A glutamate on a helix of the Coxiella burnetii stringent starvation protein A homolog lies where two loops of a nanobody, CDR1 and CDR3, meet this target. Other charged side chains flank it, and a hydrophobic patch lies nearby.

Target: YPVARSRCRLLMYRIERNFYHSMKIIEEGTPKQAETEREFLTKELIELDPVFGEKTYFMNDDFTLVDCVMAPLLWRLPHLGVHVPPRAAKSMYKYKKLIFERESFKASLSESESEL

Starting nanobody: EVQLVESGGGLVQPGGSLRLSCAASRFFLIAYSMYWVRQAPGKGLEWVSEIKLKGGSTKYPDSVKGRFTISRDNAKNTLYLQMNSLRPEDTAVYYCAAQSNRNSSYSDPGIDYRGQGTLVTVSS

This is the structural model for those sequences.
């Protein structure tokens, strides 16, 4: 159990360091920095698509806190101008549908996120 | 900016062992085929090991087969190379490298990301 919990925390940290860092650059950078970062984030999500397809949830058969970090990132992509082509990321979009339809995720949305 | 950082190099006697580490940032290491390559002084790059996403299969050239083992820890986003029975010929700068598995663009070079390298010196 301690090993599985430690692995979960490491994955959450990795998602924040990799993807949320990119999102911050898109929000706060120059237009050129933001566009370069949108392209980078799109590429990395497409490359990650097979990983979304290996398990029911992200890298796990059960829903974990890792999905709680991944789901808000995926929700914000369109608002950041990141448009991952669905045909290039079929498993990621299946995962999005699964996560976004959970009542706990819907309940966690802010009022402004819901209006988007 | 640097997205792969190698460490663990150093001076070792023939017959000794070293474990190299390669920490990935800004991307998920599991999404790529990962490689160790090396460059001996005055020589070109030589492929040393490969680990693929699917199945985790590994490959080695005959020059290191049985002595070197590539592995990865996906939660730590880290690639490893265990090097045993080291020889003077193994002296090189060792780089980890990542290559796209999807070939999704025709601008496909050989390598998407490469680190700055770590020096391994094998001498008596």
């Amino acid at each position: 159990y301690p090993v599985a919990r430690s692995r979960c925390r490491l994955l959450m940290y990795r998602i924040e360091r990799n993807f949320y860092h990119s999102m911050k650059i898109i929000e706060e950078g120059t237009p050129k920095q933001a566009e370069t970062e949108r392209e980078f984030l799109t590429k990395e999500l497409i490359e990650l698509d097979p990983v979304f397809g290996e398990k029911t949830y992200f890298m796990n058969d059960d829903f974990t806190l890792v999905d709680c970090v991944m789901a808000p990132l995926l929700w914000r992509l369109p608002h950041l101008g990141v448009h991952v082509p669905p045909r290039a990321a079929k498993s990621m979009y299946k995962y999005k549908k699964l996560i976004f339809e959970r009542e706990s995720f819907k309940a966690s949305l802010s009022e402004s996120e819901s209006e988007l | 900016e640097v997205q792969l950082v190698e460490s663990g190099g150093g001076l070792v006697q023939p017959g000794g062992s070293l474990r190299l580490s390669c920490a990935a940032s800004r991307f998920f290491l599991i999404a790529y085929s990962m490689y160790w390559v090396r460059q001996a002084p005055g020589k070109g790059l030589e492929w040393v090991s490969e680990i693929k996403l699917k199945g985790g299969s590994t490959k080695y050239p005959d020059s290191v087969k049985g002595r070197f083992t590539i592995s990865r820890d996906n939660a730590k986003n880290t690639l490893y190379l265990q090097m045993n029975s080291l020889r003077p010929e193994d002296t090189a700068v060792y780089y980890c490298a990542a290559q796209s598995n999807r070939n999704s663009s025709y601008s496909d070079p050989g390598i998407d990301y490469r680190g700055q390298g770590t020096l391994v010196t094998v001498s008596s």

All structures and binding effects here come from computation rather than measurement. Numbering is sequential along each chain, not by an antibody scheme. Each trial makes substitutions in the baseline, the best binder so far.

## Trial 1

Does N101R, in CDR3, impair binding to the target?

Result: No, it improves predicted binding. Asn101 only grazes target Glu47, whereas Arg101 forms a salt bridge with it, hydrogen-bonds to the target's Ile46 backbone and rests against Pro50. Length and positive charge probably outweigh the contacts lost by binder Leu53, Ser100 and Arg102. N101R joins the baseline.

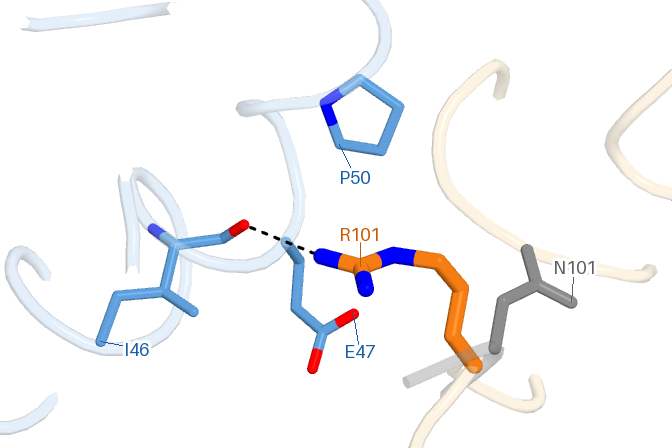
N101R, with the old side chain gray, the new one orange, and target Ile46, Glu47 and Pro50 blue. Dashes in these pictures mark polar contacts in a single prediction; only those that persist from model to model count as bonds in the text.

## Trial 2

Consider Y32R in CDR1 with R102F and D112N in CDR3. Do they raise, lower, or preserve binding?

Result: They lower predicted binding, and the baseline stands. Arg32 pairs with target Glu44 but lacks the tyrosine's contacts with Lys43 and Glu47. Asn112 gives up a salt bridge to target Lys43, and binder Tyr113 loses a hydrogen bond. Phe102's new packing apparently cannot compensate.

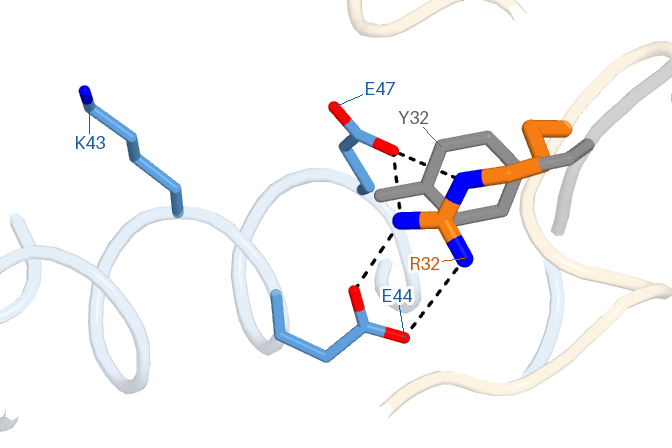
Y32R beside target Lys43, Glu44 and Glu47.

## Trial 3

After Y32D and D112Y, how well does the nanobody bind?

Result: Probably far less well, with no reliable complex modelled. Aspartate at 32 may repel target Glu44 and Glu47, while tyrosine at 112 cannot keep the salt bridge to Lys43.

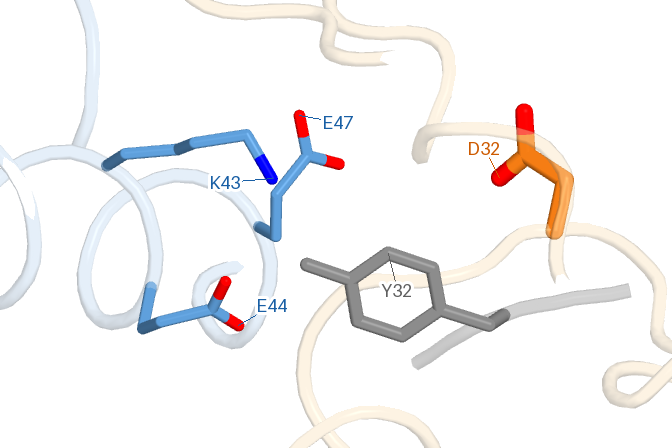
Y32D overlaid on the earlier pose, with target Lys43, Glu44 and Glu47.

## Trial 4

Does R101F strengthen or weaken the complex?

Result: It weakens the modelled complex. Phe101 merely brushes target Glu47 and Pro50, losing the salt bridge and the hydrogen bond to Ile46. This suggests that bulk cannot replace arginine's polar tip.

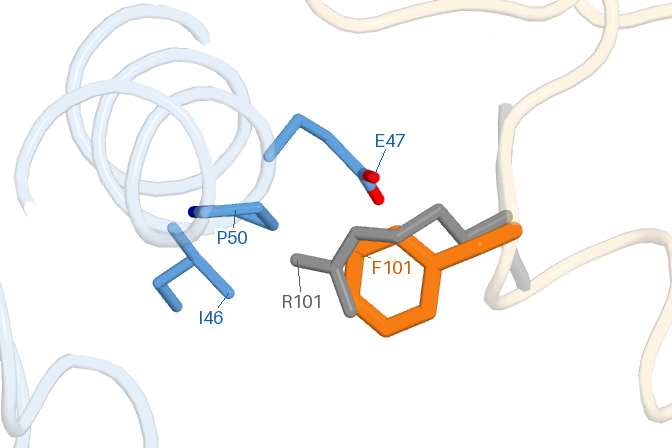
R101F beside target Ile46, Glu47 and Pro50.

## Trial 5

Is binding diminished in the CDR3 variant Y113M?

Result: Yes, predicted binding is greatly diminished, and the binder's placement becomes uncertain. Tyr113 lies against target Phe40 and hydrogen-bonds to Lys43 and Glu44. Methionine has neither ring nor hydroxyl, which likely explains the loss.

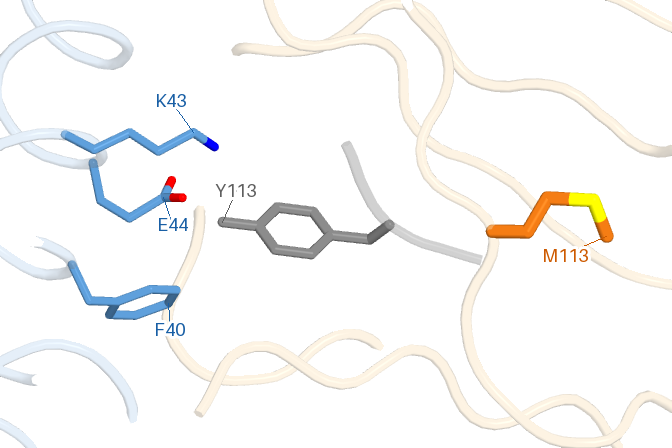
Y113M overlaid on the earlier pose, with target Phe40, Lys43 and Glu44.

## Trial 6

Could Y32W, S100D and R101K cost the binder some of its grip?

Result: Yes, the predicted grip loosens sharply, leaving no dependable structure. All three original residues touch target Glu47. Asp100 may repel it, Trp32 lacks tyrosine's hydroxyl, and Lys101 offers fewer hydrogen bonds, but their effects cannot be separated.

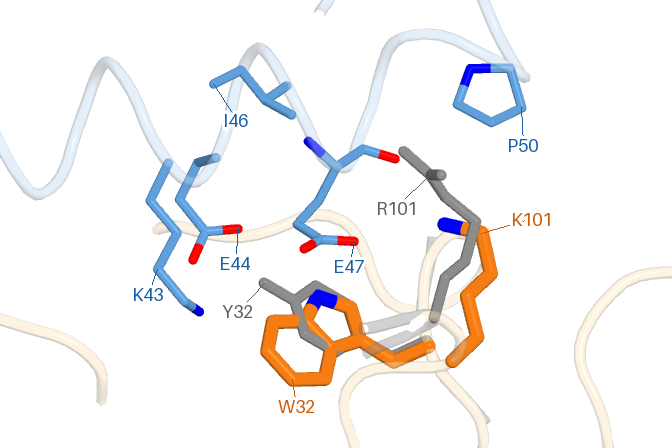
Y32W and R101K overlaid on the earlier pose, with target Lys43, Glu44, Glu47 and Pro50.

## Trial 7

Does F27Y, in CDR1, impair binding?

Result: Yes, predicted binding is severely impaired, and no clear arrangement emerges. Phe27 leans on target Glu44 and hydrogen-bonds through its backbone to Asn18. These contacts do not explain why one added hydroxyl costs so much.

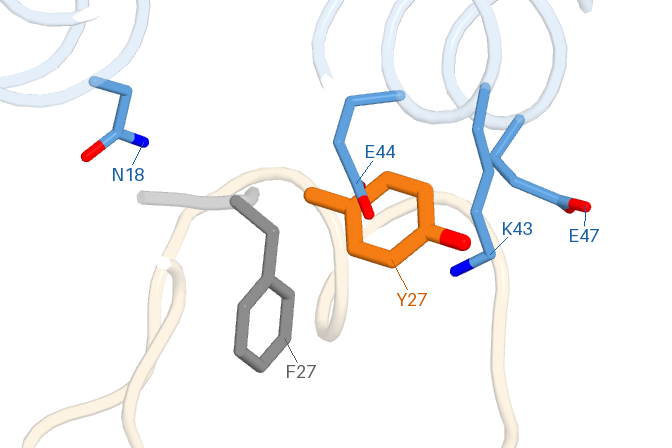
F27Y overlaid on the earlier pose, with target Asn18 and Glu44.

## Trial 8

Consider S57T, in CDR2. Does it raise, lower, or preserve binding?

Result: It preserves predicted binding, plausibly because neither side chain makes lasting contact with the target. The baseline keeps Ser57.

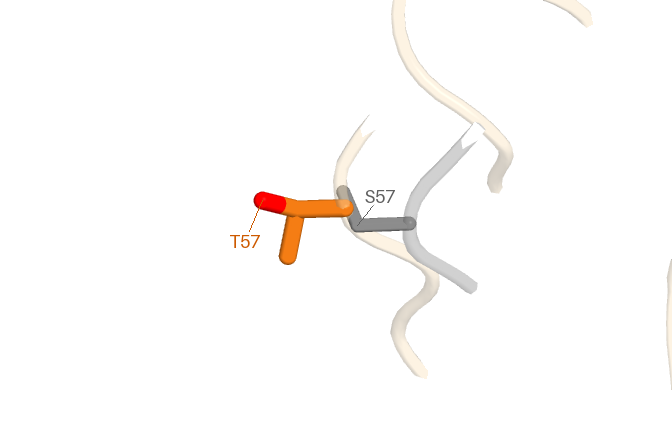
S57T, with no target residue close enough to draw.

## Trial 9

After K54V in CDR2 and R102F, how well does the nanobody bind?

Result: Probably far better. Lys54 has no stable partner, but Val54 nestles against target Pro50 and Glu54. Phe102 covers target Ile46 and Glu47, where arginine only skims the latter. Binder Val2, Ile30 and Leu53 gain packing, while Phe27, Ala31 and Tyr32 lose some. Nonpolar side chains seem to suit this helical surface, though neither substitution is tested alone. Both enter the baseline.

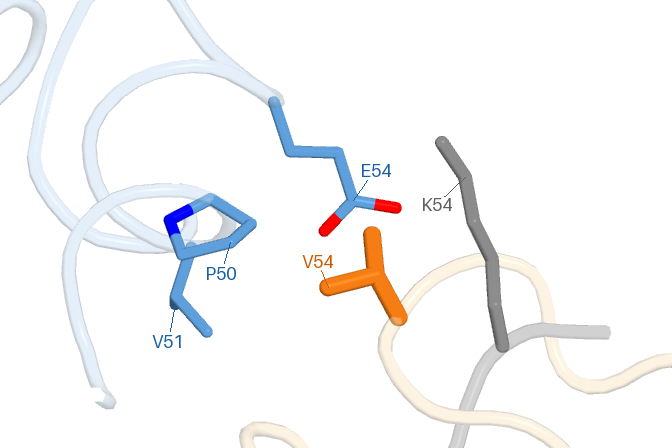
K54V beside target Pro50, Val51 and Glu54.

## Trial 10

Do F27E, F28V and A31Q, all in CDR1, strengthen or weaken the complex?

Result: They greatly weaken the modelled complex, leaving its geometry unresolved. Phe28 normally fills the target patch around Ile15, Phe19, Leu48 and Phe58, and Ala31 touches Leu48. Valine may underfill that patch and glutamine crowd it, and the loss of the Phe27 ring may contribute.

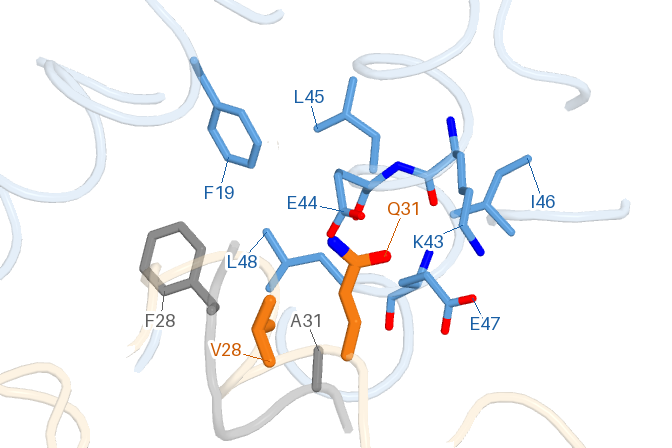
F28V and A31Q overlaid on the earlier pose, with target Phe19, Glu47 and Leu48.

## Trial 11

Is binding diminished in the variant with R26L and F27V in CDR1, plus S100L?

Result: Yes, computed binding falls steeply, without a trustworthy pose. Arg26 forms a salt bridge with target Glu37, hydrogen-bonds to Ser22 and lies along His21 and Phe40. Ser100 hydrogen-bonds to target Glu47. Leucines cannot supply those polar bonds, although Val27 may share the blame.

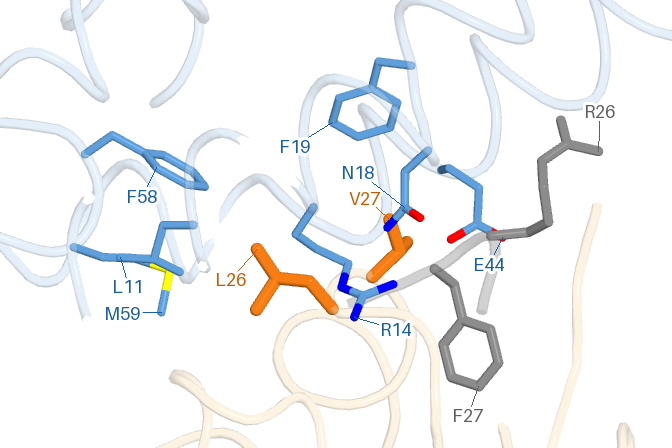
R26L and F27V overlaid on the earlier pose, with target Arg14, Asn18 and Glu44.

## Trial 12

Could F27L and I30Y, in CDR1, cost the binder some grip?

Result: Yes, the predicted grip loosens greatly, and the new contacts are uncertain. Ile30 fits against target Val51 and Met59, where tyrosine may be too large. Replacing Phe27 could also matter, despite its faint contacts in this baseline.

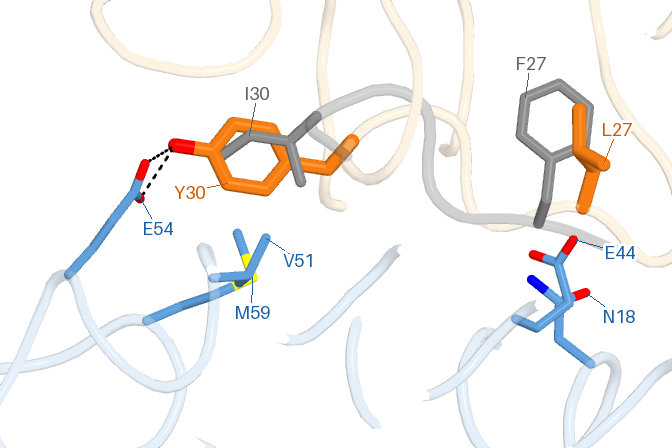
I30Y and F27L beside target Asn18, Glu44, Val51 and Met59.

## Trial 13

Do S100E and R101G impair binding?

Result: Yes, predicted binding is badly impaired, with no settled pose. Glycine removes the side chain that reaches target Ile46 and Pro50. Glu100 replaces a hydrogen-bond partner of target Glu47 with a like charge that probably repels it.

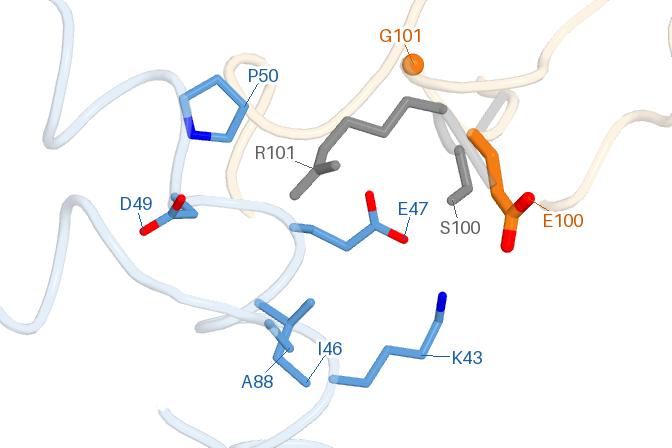
R101G and S100E overlaid on the earlier pose, with target Ile46, Glu47 and Pro50.

## Trial 14

Consider R26Q with S100L. Do they raise, lower, or preserve binding?

Result: They lower predicted binding drastically, and the binder cannot be placed reliably. Neutral Gln26 cannot form the salt bridge to target Glu37, nor can leucine replace Ser100's hydrogen bond to target Glu47. Either loss, or both, could be responsible.

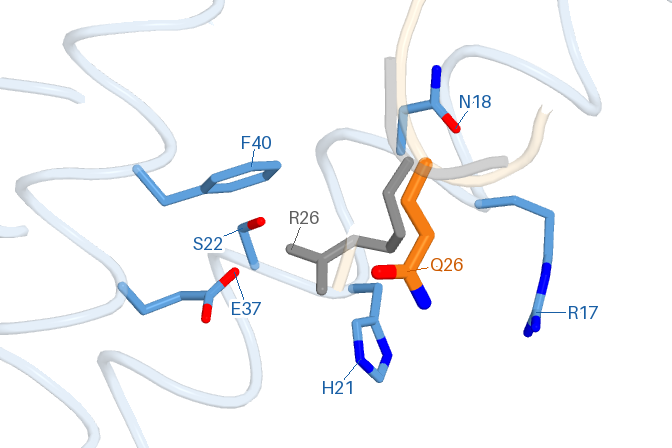
R26Q overlaid on the earlier pose, with target His21, Ser22, Glu37 and Phe40.

## Trial 15

After F27R, how well does the nanobody bind?

Result: Probably far less well, with no convincing complex. Phe27's light touch on target Asn18 and Glu44 does not account for this. Since tyrosine also fares poorly, phenylalanine may help shape CDR1.

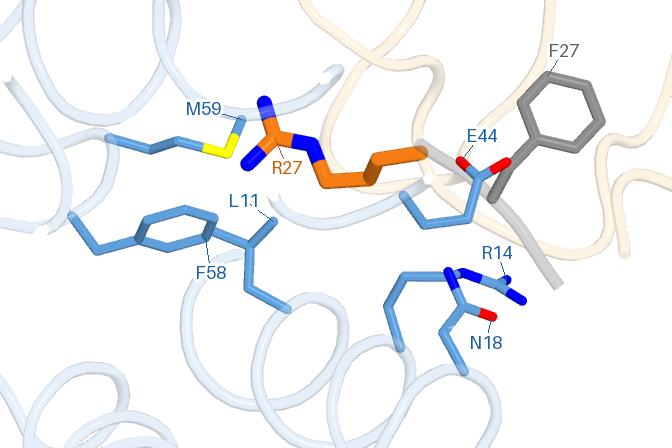
F27R overlaid on the earlier pose, with target Arg14, Asn18 and Glu44.

## Trial 16

Do Y32N and R101H strengthen or weaken the complex?

Result: They weaken the predicted complex severely, leaving its arrangement in doubt. Tyr32 reaches target Glu44 and Glu47, and Arg101 reaches target Ile46 and Pro50. Both replacements are polar, but may be too short.

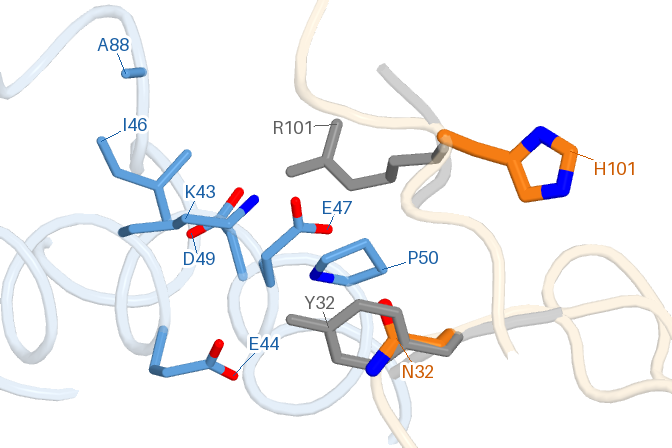
R101H and Y32N overlaid on the earlier pose, with target Glu44, Ile46, Glu47 and Pro50.

## Trial 17

Is binding diminished in the variant carrying F28I and D112E?

Result: Yes, predicted binding is much diminished, and no pose is dependable. Asp112 now hardly meets target Lys43, and glutamate keeps its charge. Removing Phe28's ring from the hydrophobic patch is therefore the likelier cause, though it is not isolated.

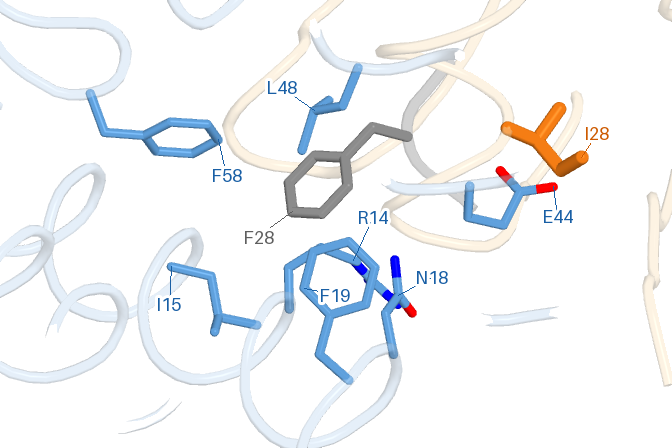
F28I overlaid on the earlier pose, with target Ile15, Phe19, Leu48 and Phe58.

## Trial 18

Could S33N in CDR1, with Y106T and D108L in CDR3, cost the binder some grip?

Result: No, the predicted grip tightens. None of these positions touches the target consistently before or after, so contacts do not explain the gain. All three join the baseline.

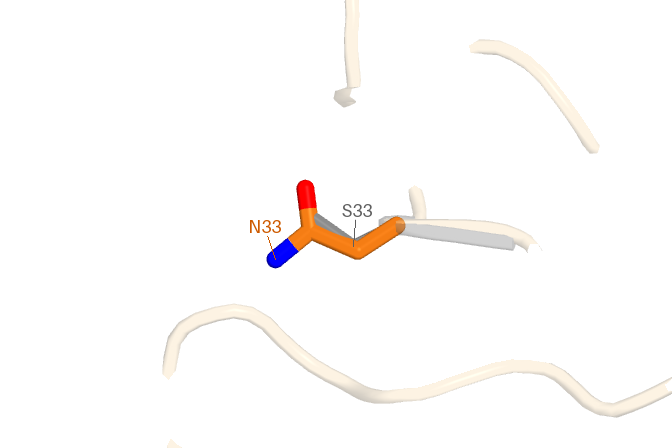
S33N, with no target residue close enough to draw.

## Trial 19

Do F28W, Y32R and S100N impair binding?

Result: Yes, predicted binding is heavily impaired. Trp28 stays in the patch, gaining target Met59 but losing Asn18. Arg32 forms a salt bridge with target Glu44 but releases Lys43, and Asn100 touches target Glu47 without serine's hydrogen bond. Binder Arg26, Phe27 and Tyr113 also lose contacts while Arg101 gains some, suggesting that the loops shift unfavorably.

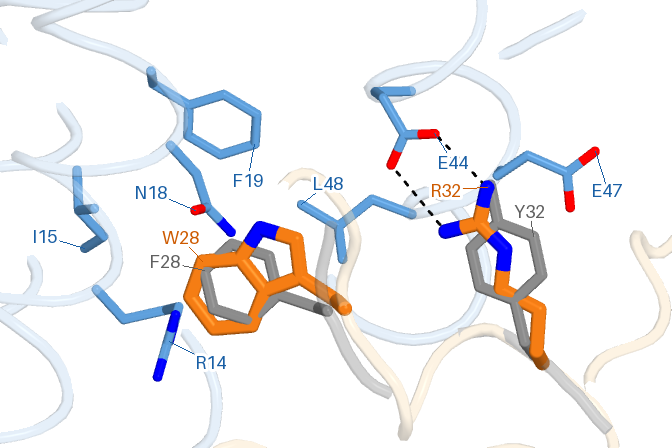
F28W and Y32R beside target Ile15, Phe19, Glu44, Glu47 and Leu48.

## What the target wants

The best design, from trial 18, carries S33N, K54V, N101R, R102F, Y106T and D108L, and is predicted to bind far better than the start.

Final nanobody: EVQLVESGGGLVQPGGSLRLSCAASRFFLIAYNMYWVRQAPGKGLEWVSEIKLVGGSTKYPDSVKGRFTISRDNAKNTLYLQMNSLRPEDTAVYYCAAQSRFNSSTSLPGIDYRGQGTLVTVSS

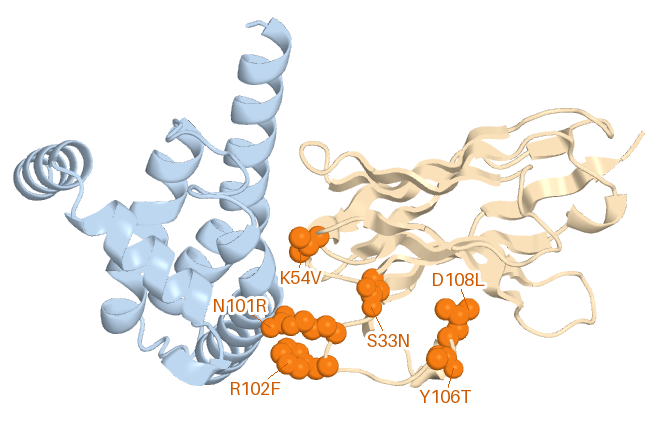
The final complex, with the target pale blue, the binder pale orange and the substituted side chains as orange spheres.

The predictions favor a binder with Phe28 in the target's hydrophobic patch and Arg26 paired with target Glu37. Along the target's charged stretch of Lys43, Glu44 and Glu47, they favor tyrosines at binder positions 32 and 113, a small hydroxyl at 100 and a long, positive arginine at 101. Nonpolar Val54 and Phe102, as a pair, extend the packing along that helix.

The predictions argue against replacing binder Phe27, however modest its contacts look, or removing the polar groups at 101 and 113. On the evidence of combined substitutions only, they also disfavor resizing Phe28, neutralizing Arg26, and placing acids at 32 or 100 beside the target's glutamates.